Biochemist: What is the target, and where does the binder sit?

Structural biologist: It is FliS, a bacterial flagellar protein. The binder is a nanobody, modelled against a helical surface that mixes nonpolar, polar and charged side chains.

Biochemist: The target sequence is: MKTSQAIMAFSQSEKVKTSLICASQSLELLAGMPFTEKEGAQKVIRMNIEMMRQEIQLARNLTGDELWDEIEKNISRAVVMIDSGVAPEAVVHLTQALSQVTSIGHRSMTVLKEEGLL

The starting nanobody is: ELQLVESGGGLVQAGGSLTVSCAASGFTDNTYFWGWSRQAPGKERELVAAIRKSGIKAYADTVKGRFTISRDNAKNTLYLQMNSLKPEDTAMYYCAKLSVDAGFATMYWGQGTQVTVSG

Structure prediction before any mutation:
Amino acid sequence: MKTSQAIMAFSQSEKVKTSLICASQSLELLAGMPFTEKEGAQKVIRMNIEMMRQEIQLARNLTGDELWDEIEKNISRAVVMIDSGVAPEAVVHLTQALSQVTSIGHRSMTVLKEEGLL
Amino acid sequence: ELQLVESGGGLVQAGGSLTVSCAASGFTDNTYFWGWSRQAPGKERELVAAIRKSGIKAYADTVKGRFTISRDNAKNTLYLQMNSLKPEDTAMYYCAKLSVDAGFATMYWGQGTQVTVSG
């Protein structure tokens, strides 16, 4: 992995990691909300997930790493669960996506440390 | 000092059972998930199982129904009970904990414990 590719992979993995944490925690909060507030909160969470999918697509395009395609598949599974009203099942899929994103972050960070940039 | 220490790995025959443990020290309660990944020779590290602070559990499809993740909060220890073990479960098993401090999420890894399934 070239240094420039490692910088891009690290940057995108950190953005998507933060978004996944936010989405997952928001979905857990949703489960405890009064029924009258759930629909509005779900719409906001879905918008944030769609913004994250744009960052995943950008990461795929910038790096060419096919692991981003697998991450997107897990996001798609999570979206199906959210739209079906089973938010806890969505969090399972987001947890798998998060593990994949942190694997990319770990590899890129290793390269940057070897180059003396971290 | 933040530490994750795995133990309980070893050699076991196919069809057997094994429990691996991960003791954590120095962590605050800002954990988003705590789990197990594994790495076989020549392969990428893969998620095996994770448990979130909420209690939600995630398993890799390859281990569902055979592996059980659990946490003992009093001992600050994570467990992975592995049943019906197969040769393809042979790997170094790493404990991983994702914690947030000041808005920055950091993944912490242990040194790993080897699980070898023969036969």

How should I read the comparisons?

Structural biologist: Structures and outcomes are computed, not measured, with each binding change reflecting how a structure prediction model rates that variant's interface. Each round mutates the best design so far, the incumbent, and is compared with it. Numbering is sequential along each chain, not by an antibody scheme.

Biochemist: Round one puts asparagine in place of Arg52 and histidine in place of Ser54, in the nanobody's CDR2. What happens?

Structural biologist: Arg52 forms a salt bridge with target Glu28, rests against Val91 and hydrogen bonds to Thr95; Ser54 also hydrogen bonds to Glu28. The variant is predicted to bind worse. It has no reliable pose, possibly because both partners of Glu28 change together.

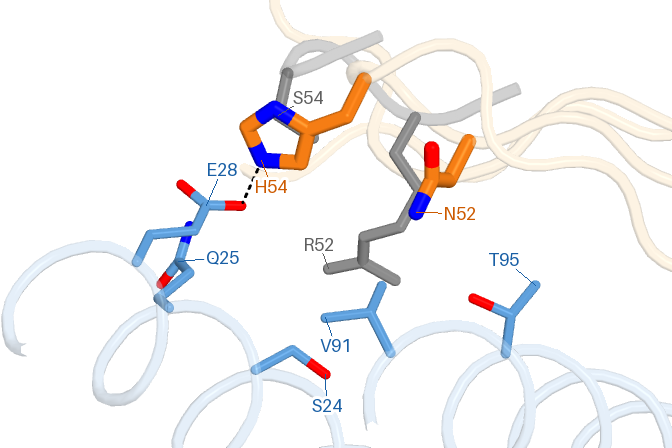
Asparagine in place of Arg52 and histidine in place of Ser54, with target Glu28, Val91 and Thr95; old side chains are gray, new ones orange and target residues blue. The close-ups each come from a single predicted structure, whose polar contacts are dashed; the text goes by what most predictions agree on, which may be fewer bonds.

Biochemist: What about arginine in place of Ser54, with alanine in place of Lys57?

Structural biologist: Ser54 has that bond to target Glu28, while Lys57 only grazes Val92. The pair is predicted to diminish binding. No dependable placement emerges, so a positive charge near Glu28 seems no guarantee of a gain.

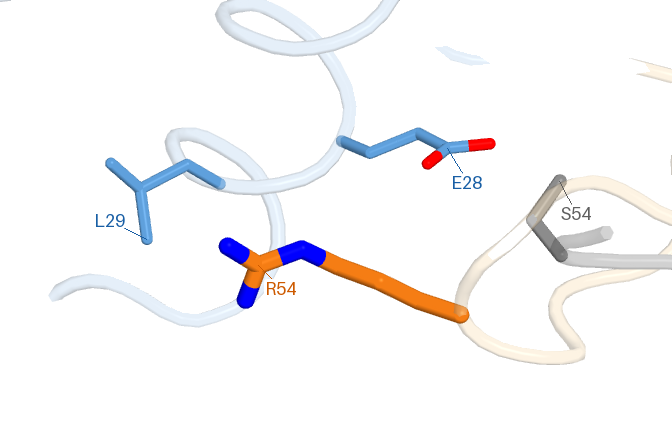
Arginine in place of Ser54, with target Glu28 and Leu29.

Biochemist: And phenylalanine in place of Ile56, with tryptophan in place of the binder's Leu98?

Structural biologist: Ile56 in CDR2 lies against target Pro88, and Leu98 in CDR3 against target Ile21. This design is predicted to bind worse. Its pose is uncertain; either larger side chain might fit poorly here.

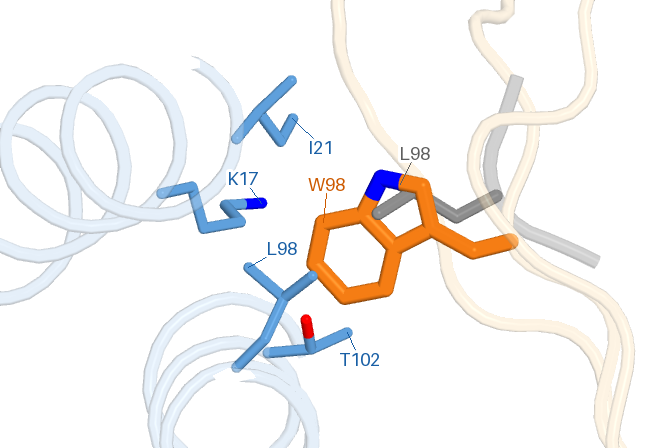
Tryptophan in place of binder Leu98, with target Lys17, Ile21, Leu98 and Thr102.

Biochemist: Round four is tyrosine in place of Arg52, alone.

Structural biologist: Replacing the arginine that reaches target Glu28, Val91 and Thr95 is predicted to diminish binding. The new contacts are unresolved, but tyrosine lacks the charge for a salt bridge, which may matter.

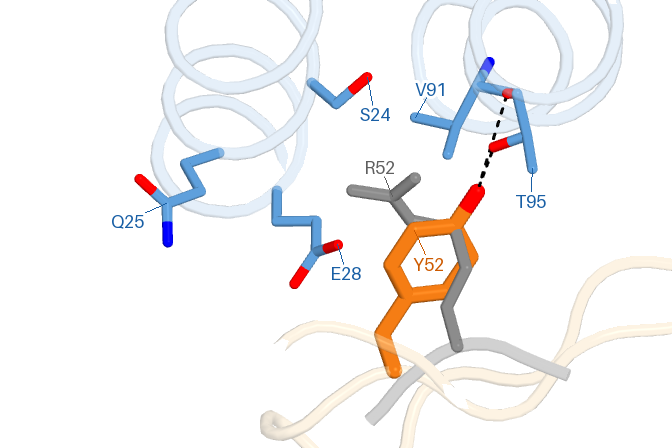
Tyrosine in place of Arg52, with target Glu28, Val91 and Thr95.

Biochemist: How does aspartate in place of Phe33 fare, in CDR1?

Structural biologist: Phe33 sits against the target's Leu98. The mutant is predicted to bind worse and cannot be placed with confidence. A short, charged group is probably a poor substitute for a ring beside leucine.

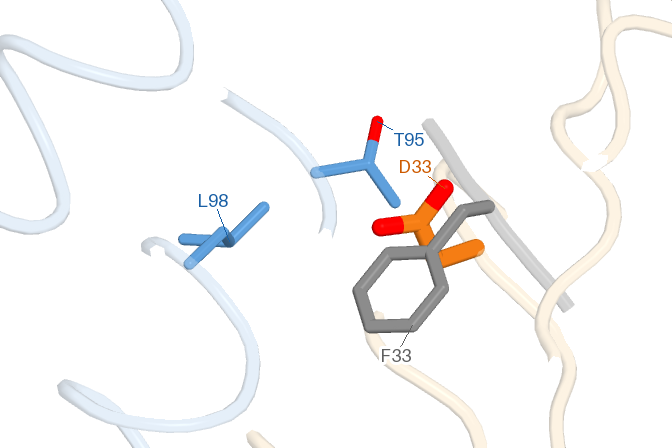
Aspartate in place of Phe33, with target Thr95 and Leu98.

Biochemist: And tryptophan in place of Phe33, with lysine in place of Phe104?

Structural biologist: Phe33 meets target Leu98, and Phe104 in CDR3 meets target Glu14. Together the mutations are predicted to diminish binding. There is no trustworthy pose to show whether lysine reaches the glutamate or the larger ring crowds its neighbors.

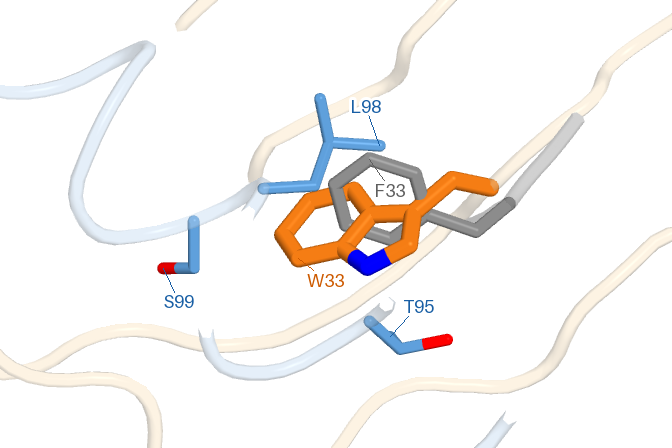
Tryptophan in place of Phe33, with target Thr95, Leu98 and Ser99.

Biochemist: Round seven combines serine in place of Phe33 with asparagine in place of Arg52.

Structural biologist: The ring covers target Leu98, and the arginine engages Glu28, Val91 and Thr95. The combination is predicted to bind worse. Its placement is unclear, though both shorter side chains plausibly fall short of those partners.

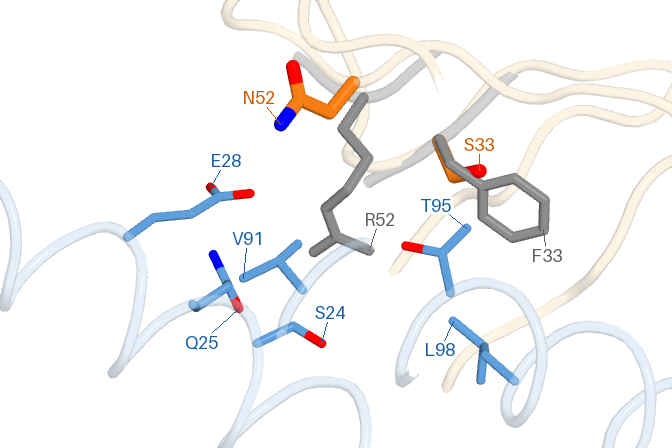
Serine in place of Phe33 and asparagine in place of Arg52, laid onto the earlier design's pose, with target Glu28, Thr95 and Leu98.

Biochemist: What does arginine in place of Ile56 do?

Structural biologist: Ile56 leans on target Pro88, and the mutation is predicted to diminish binding. No convincing pose results. I suspect a compact nonpolar side chain suits the proline ring better than a long, charged one.

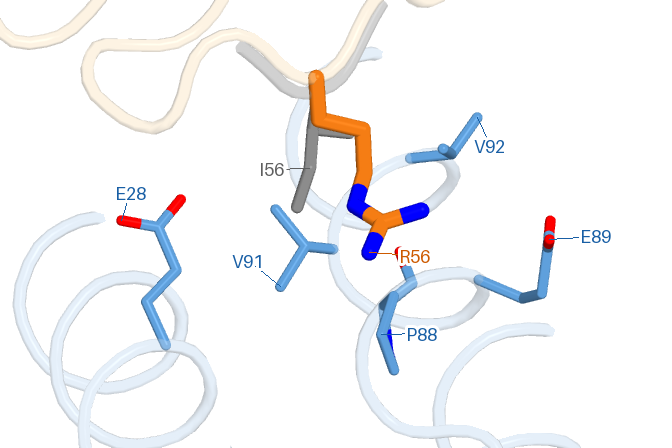
Arginine in place of Ile56, laid onto the earlier design's pose, with target Pro88, Glu89 and Val91.

Biochemist: And leucine in place of Arg52, with histidine in place of Met107?

Structural biologist: Arg52 contacts target Glu28, Val91 and Thr95, while Met107 in CDR3 touches Thr102. This variant is predicted to bind worse, so the starting design remains the incumbent. The geometry is unresolved; leucine cannot make arginine's polar bonds, though histidine may also contribute.

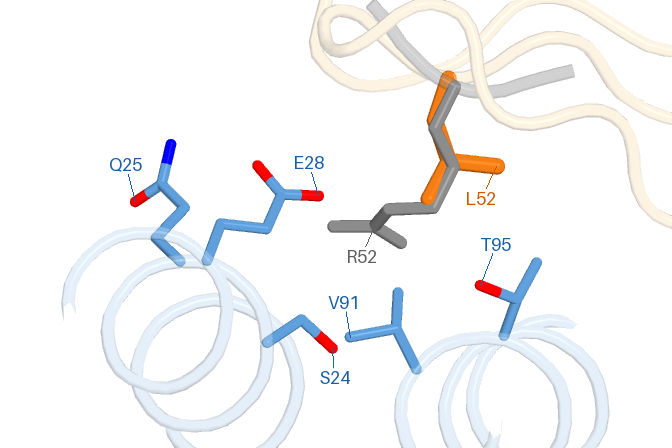
Leucine in place of Arg52, with target Glu28, Val91 and Thr95.

Biochemist: Round ten has isoleucine in place of Ala58 and leucine in place of Val100.

Structural biologist: Ala58 in CDR2 rests on target Thr95, and Val100 in CDR3 just brushes Ile21. The pair is predicted to boost binding, and both carry forward. Ile58 spans target Val92 and Thr95, Leu100 still only brushes Ile21, and binder Tyr32 gains contact with target Leu98. Added nonpolar contact at Val92 is a plausible reason, though neither mutation is isolated.

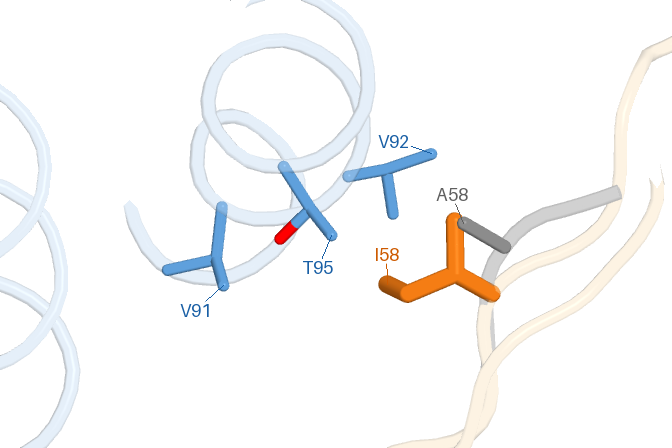
Isoleucine in place of Ala58, with target Val91, Val92 and Thr95.

Biochemist: What about aspartate in place of both Tyr32 and Met107?

Structural biologist: Tyr32 in CDR1 lies against target Ile21, Gln25 and Leu98, and Met107 against Thr102. This design is predicted to bind far better and becomes the incumbent. Asp32 keeps the Ile21 contact and hydrogen bonds to Gln25. Asp107 keeps Thr102 and forms a salt bridge with target Lys17, although it sits near the like charge of Glu14.

Elsewhere, binder Phe33 reaches target Ser99, binder Leu98 reaches Lys17, and Arg52 trades its Glu28 salt bridge and Val91 contact for a hydrogen bond to target Ser24. The new polar bonds may outweigh those costs, but neither aspartate can take sole credit.

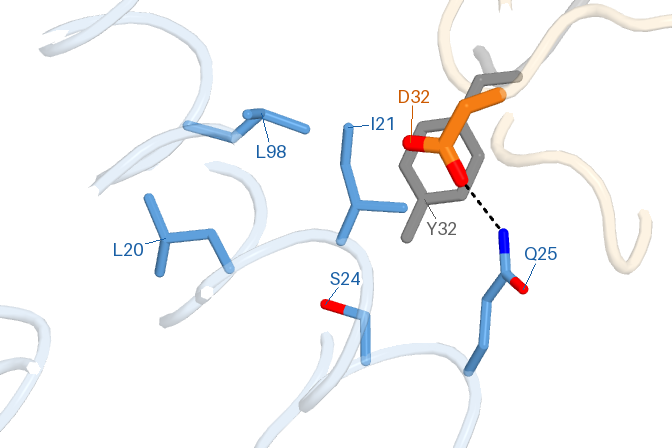
Aspartate in place of Tyr32, with target Ile21, Gln25 and Leu98.

Biochemist: Next comes tyrosine in place of binder Leu98, with serine in place of Asp107.

Structural biologist: The leucine touches target Lys17, Ile21 and Leu98; the aspartate pairs with Lys17, touches Thr102 and lies near Glu14. The mutations are predicted to diminish binding sharply. No reliable pose remains. Losing the salt bridge, disturbing the nonpolar packing, or both could be responsible.

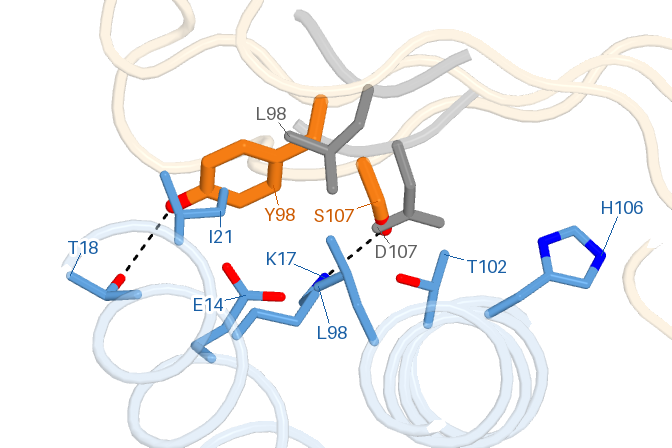
Tyrosine in place of binder Leu98 and serine in place of Asp107, with target Glu14, Lys17, Ile21 and Thr102.

Biochemist: And leucine in place of Asp32, with tryptophan in place of binder Leu98?

Structural biologist: Asp32 touches target Ile21 and hydrogen bonds to Gln25, while binder Leu98 meets target Lys17, Ile21 and Leu98. The result is predicted to bind better, and both mutations stay. Leu32 lies against Ile21 and Gln25; Trp98 rests on target Ser99 and hydrogen bonds to Thr102. Arg52 regains its Glu28 salt bridge and Val91 contact, although Arg52 and framework Leu47 lose packing against target Thr95, and Phe33 against Ser99.

The new bond and restored bridge may explain the gain. Tryptophan here was part of a losing pair in round three, so its partner mutation or the surrounding sequence probably matters.

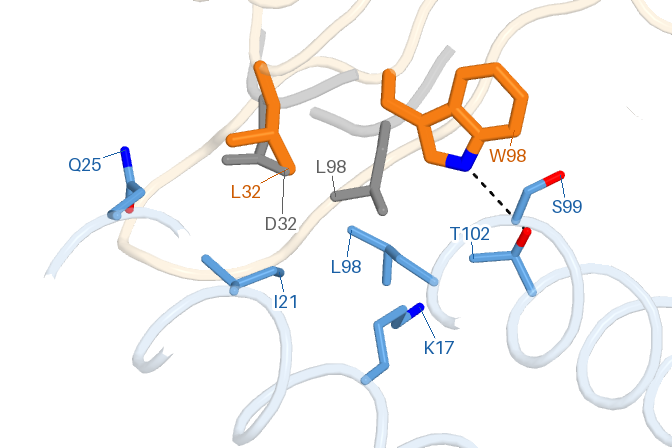
Leucine in place of Asp32 and tryptophan in place of binder Leu98, with target Ile21, Gln25, Ser99 and Thr102.

Biochemist: Round fourteen is valine in place of Ile58.

Structural biologist: Ile58 now contacts target Val92, Thr95 and Gln96. Predicted binding is essentially unchanged, and the incumbent keeps isoleucine. Valine reaches the same residues, suggesting that either branched nonpolar side chain fits.

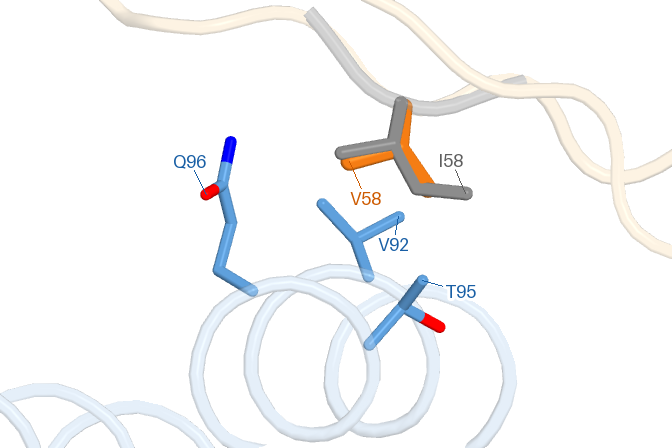
Valine in place of Ile58, with target Val92, Thr95 and Gln96.

Biochemist: What of glutamine in place of Arg52, with threonine in place of Trp98?

Structural biologist: Arg52 hydrogen bonds to target Ser24 and Thr95, pairs with Glu28 and touches Val91. Trp98 engages target Ser99 and Thr102. The variant is predicted to bind far worse. Its pose is unsettled; the smaller, neutral replacements probably cannot maintain that network.

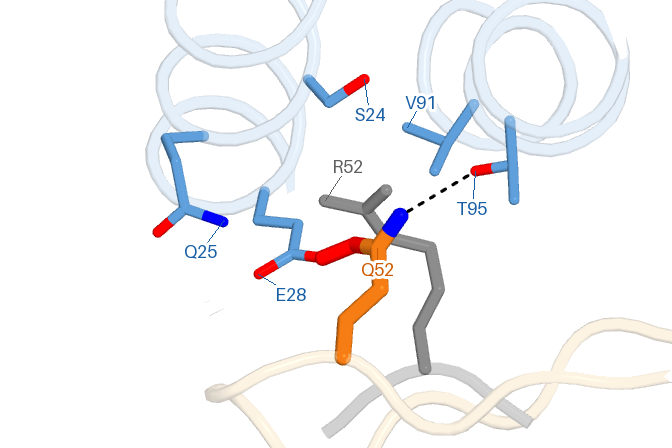
Glutamine in place of Arg52, with target Ser24, Glu28, Val91 and Thr95.

Biochemist: And methionine in place of Phe33, with phenylalanine in place of Leu100?

Structural biologist: Phe33 covers target Thr95 and Leu98, and Leu100 now sits against Ile21. These changes are predicted to diminish binding greatly. Met33 keeps the ring's partners, but Phe100 leaves Ile21 and merely skims target Thr18. Binder Ile56 loses Pro88 and Val91, and Ile58 loses Gln96. Binder Trp98, Asp107 and Trp109 gain contacts with target Leu98, Lys17 and Thr102, respectively, apparently too little to offset the lost packing.

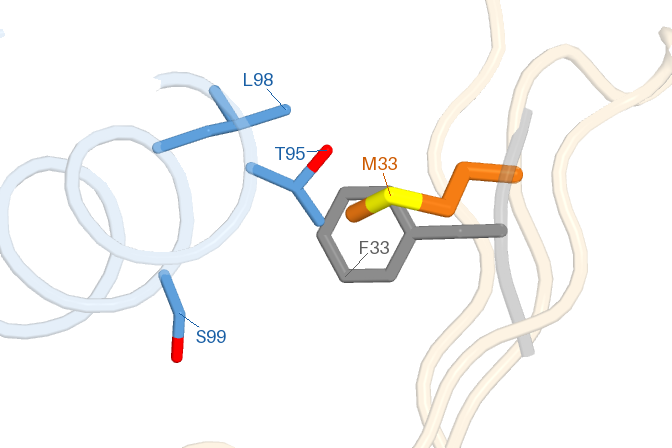
Methionine in place of Phe33, with target Thr95, Leu98 and Ser99.

Biochemist: How about threonine in place of Ile58, with lysine in place of Ala105?

Structural biologist: Ile58 contacts target Val92, Thr95 and Gln96. Ala105 in CDR3 nestles against target Lys17 and Ile21, with a backbone hydrogen bond to Lys17. This pair is predicted to bind much worse. Thr58 keeps the same neighbors, whereas Lys105 leaves alanine's partners for target Met109. Repulsion from Lys17 is a plausible cause, though threonine's polarity could also cost something.

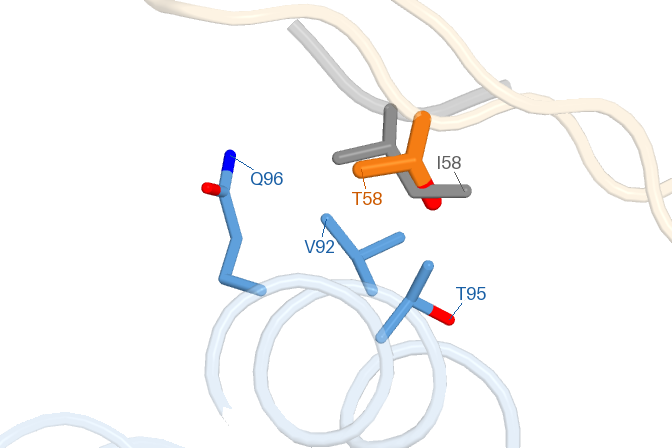
Threonine in place of Ile58, with target Val92, Thr95 and Gln96.

Biochemist: And leucine in place of Ala105?

Structural biologist: Alanine again starts against target Lys17 and Ile21, with its backbone bond to Lys17. The mutation is predicted to boost binding and is kept. Leu105 lacks that bond but touches both residues and adds target Leu98, while Arg52 recovers its packing against Thr95. The larger nonpolar side chain likely fills this patch more completely.

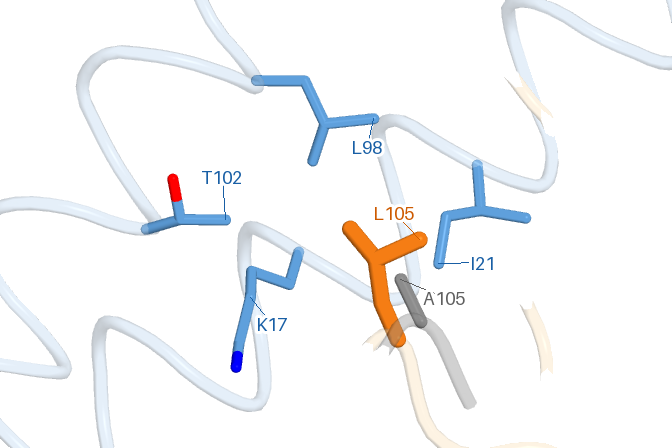
Leucine in place of Ala105, with target Lys17, Ile21 and Leu98.

Biochemist: Which design is best overall?

Structural biologist: That incumbent, which has a confidently modelled interface and is predicted to bind far better than the start. It carries Leu32, Ile58, Trp98, Leu100, Leu105 and Asp107.

Its sequence is: ELQLVESGGGLVQAGGSLTVSCAASGFTDNTLFWGWSRQAPGKERELVAAIRKSGIKIYADTVKGRFTISRDNAKNTLYLQMNSLKPEDTAMYYCAKWSLDAGFLTDYWGQGTQVTVSG

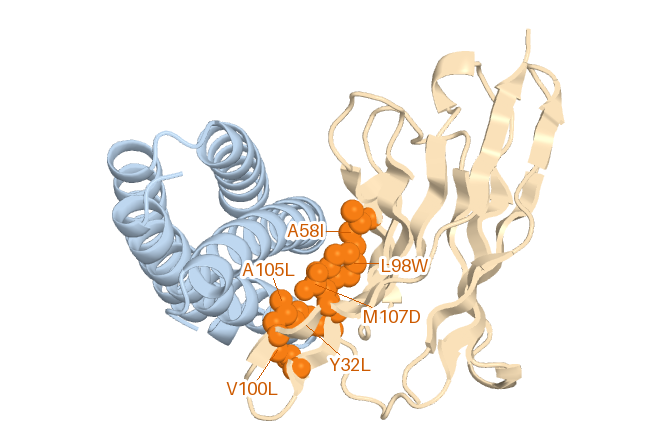
The whole final complex, with the target pale blue, the binder pale orange and side chains that differ from the start as orange spheres.

Biochemist: So what does this target want from a binder?

Structural biologist: The predictions favor nonpolar coverage of its helices: binder Phe33 on target Thr95 and Leu98, Ile56 on Pro88 and Val91, and isoleucine or valine at position 58 over Val92. Binder Leu100 and Leu105 cover target Ile21, and Leu32 meets Gln25. Only Leu105 shows a predicted gain by itself; the other retained mutations arrive in pairs.

They also favor well-placed polar partners. Binder Arg52 and Ser54 engage target Glu28, Trp98 bonds to Thr102, and Asp107 bonds to His106 in the final model, having earlier paired with Lys17. From the framework, Leu47 meets target Gln96 and Ser99, and Asp61 pairs with Arg77.

They disfavor tyrosine at binder position 52, aspartate at 33 and arginine at 56. More tentatively, since the evidence comes from paired mutations, they argue against other replacements of Arg52, Phe33 or Ser54, and against phenylalanine at 100, lysine at 105 or serine at 107.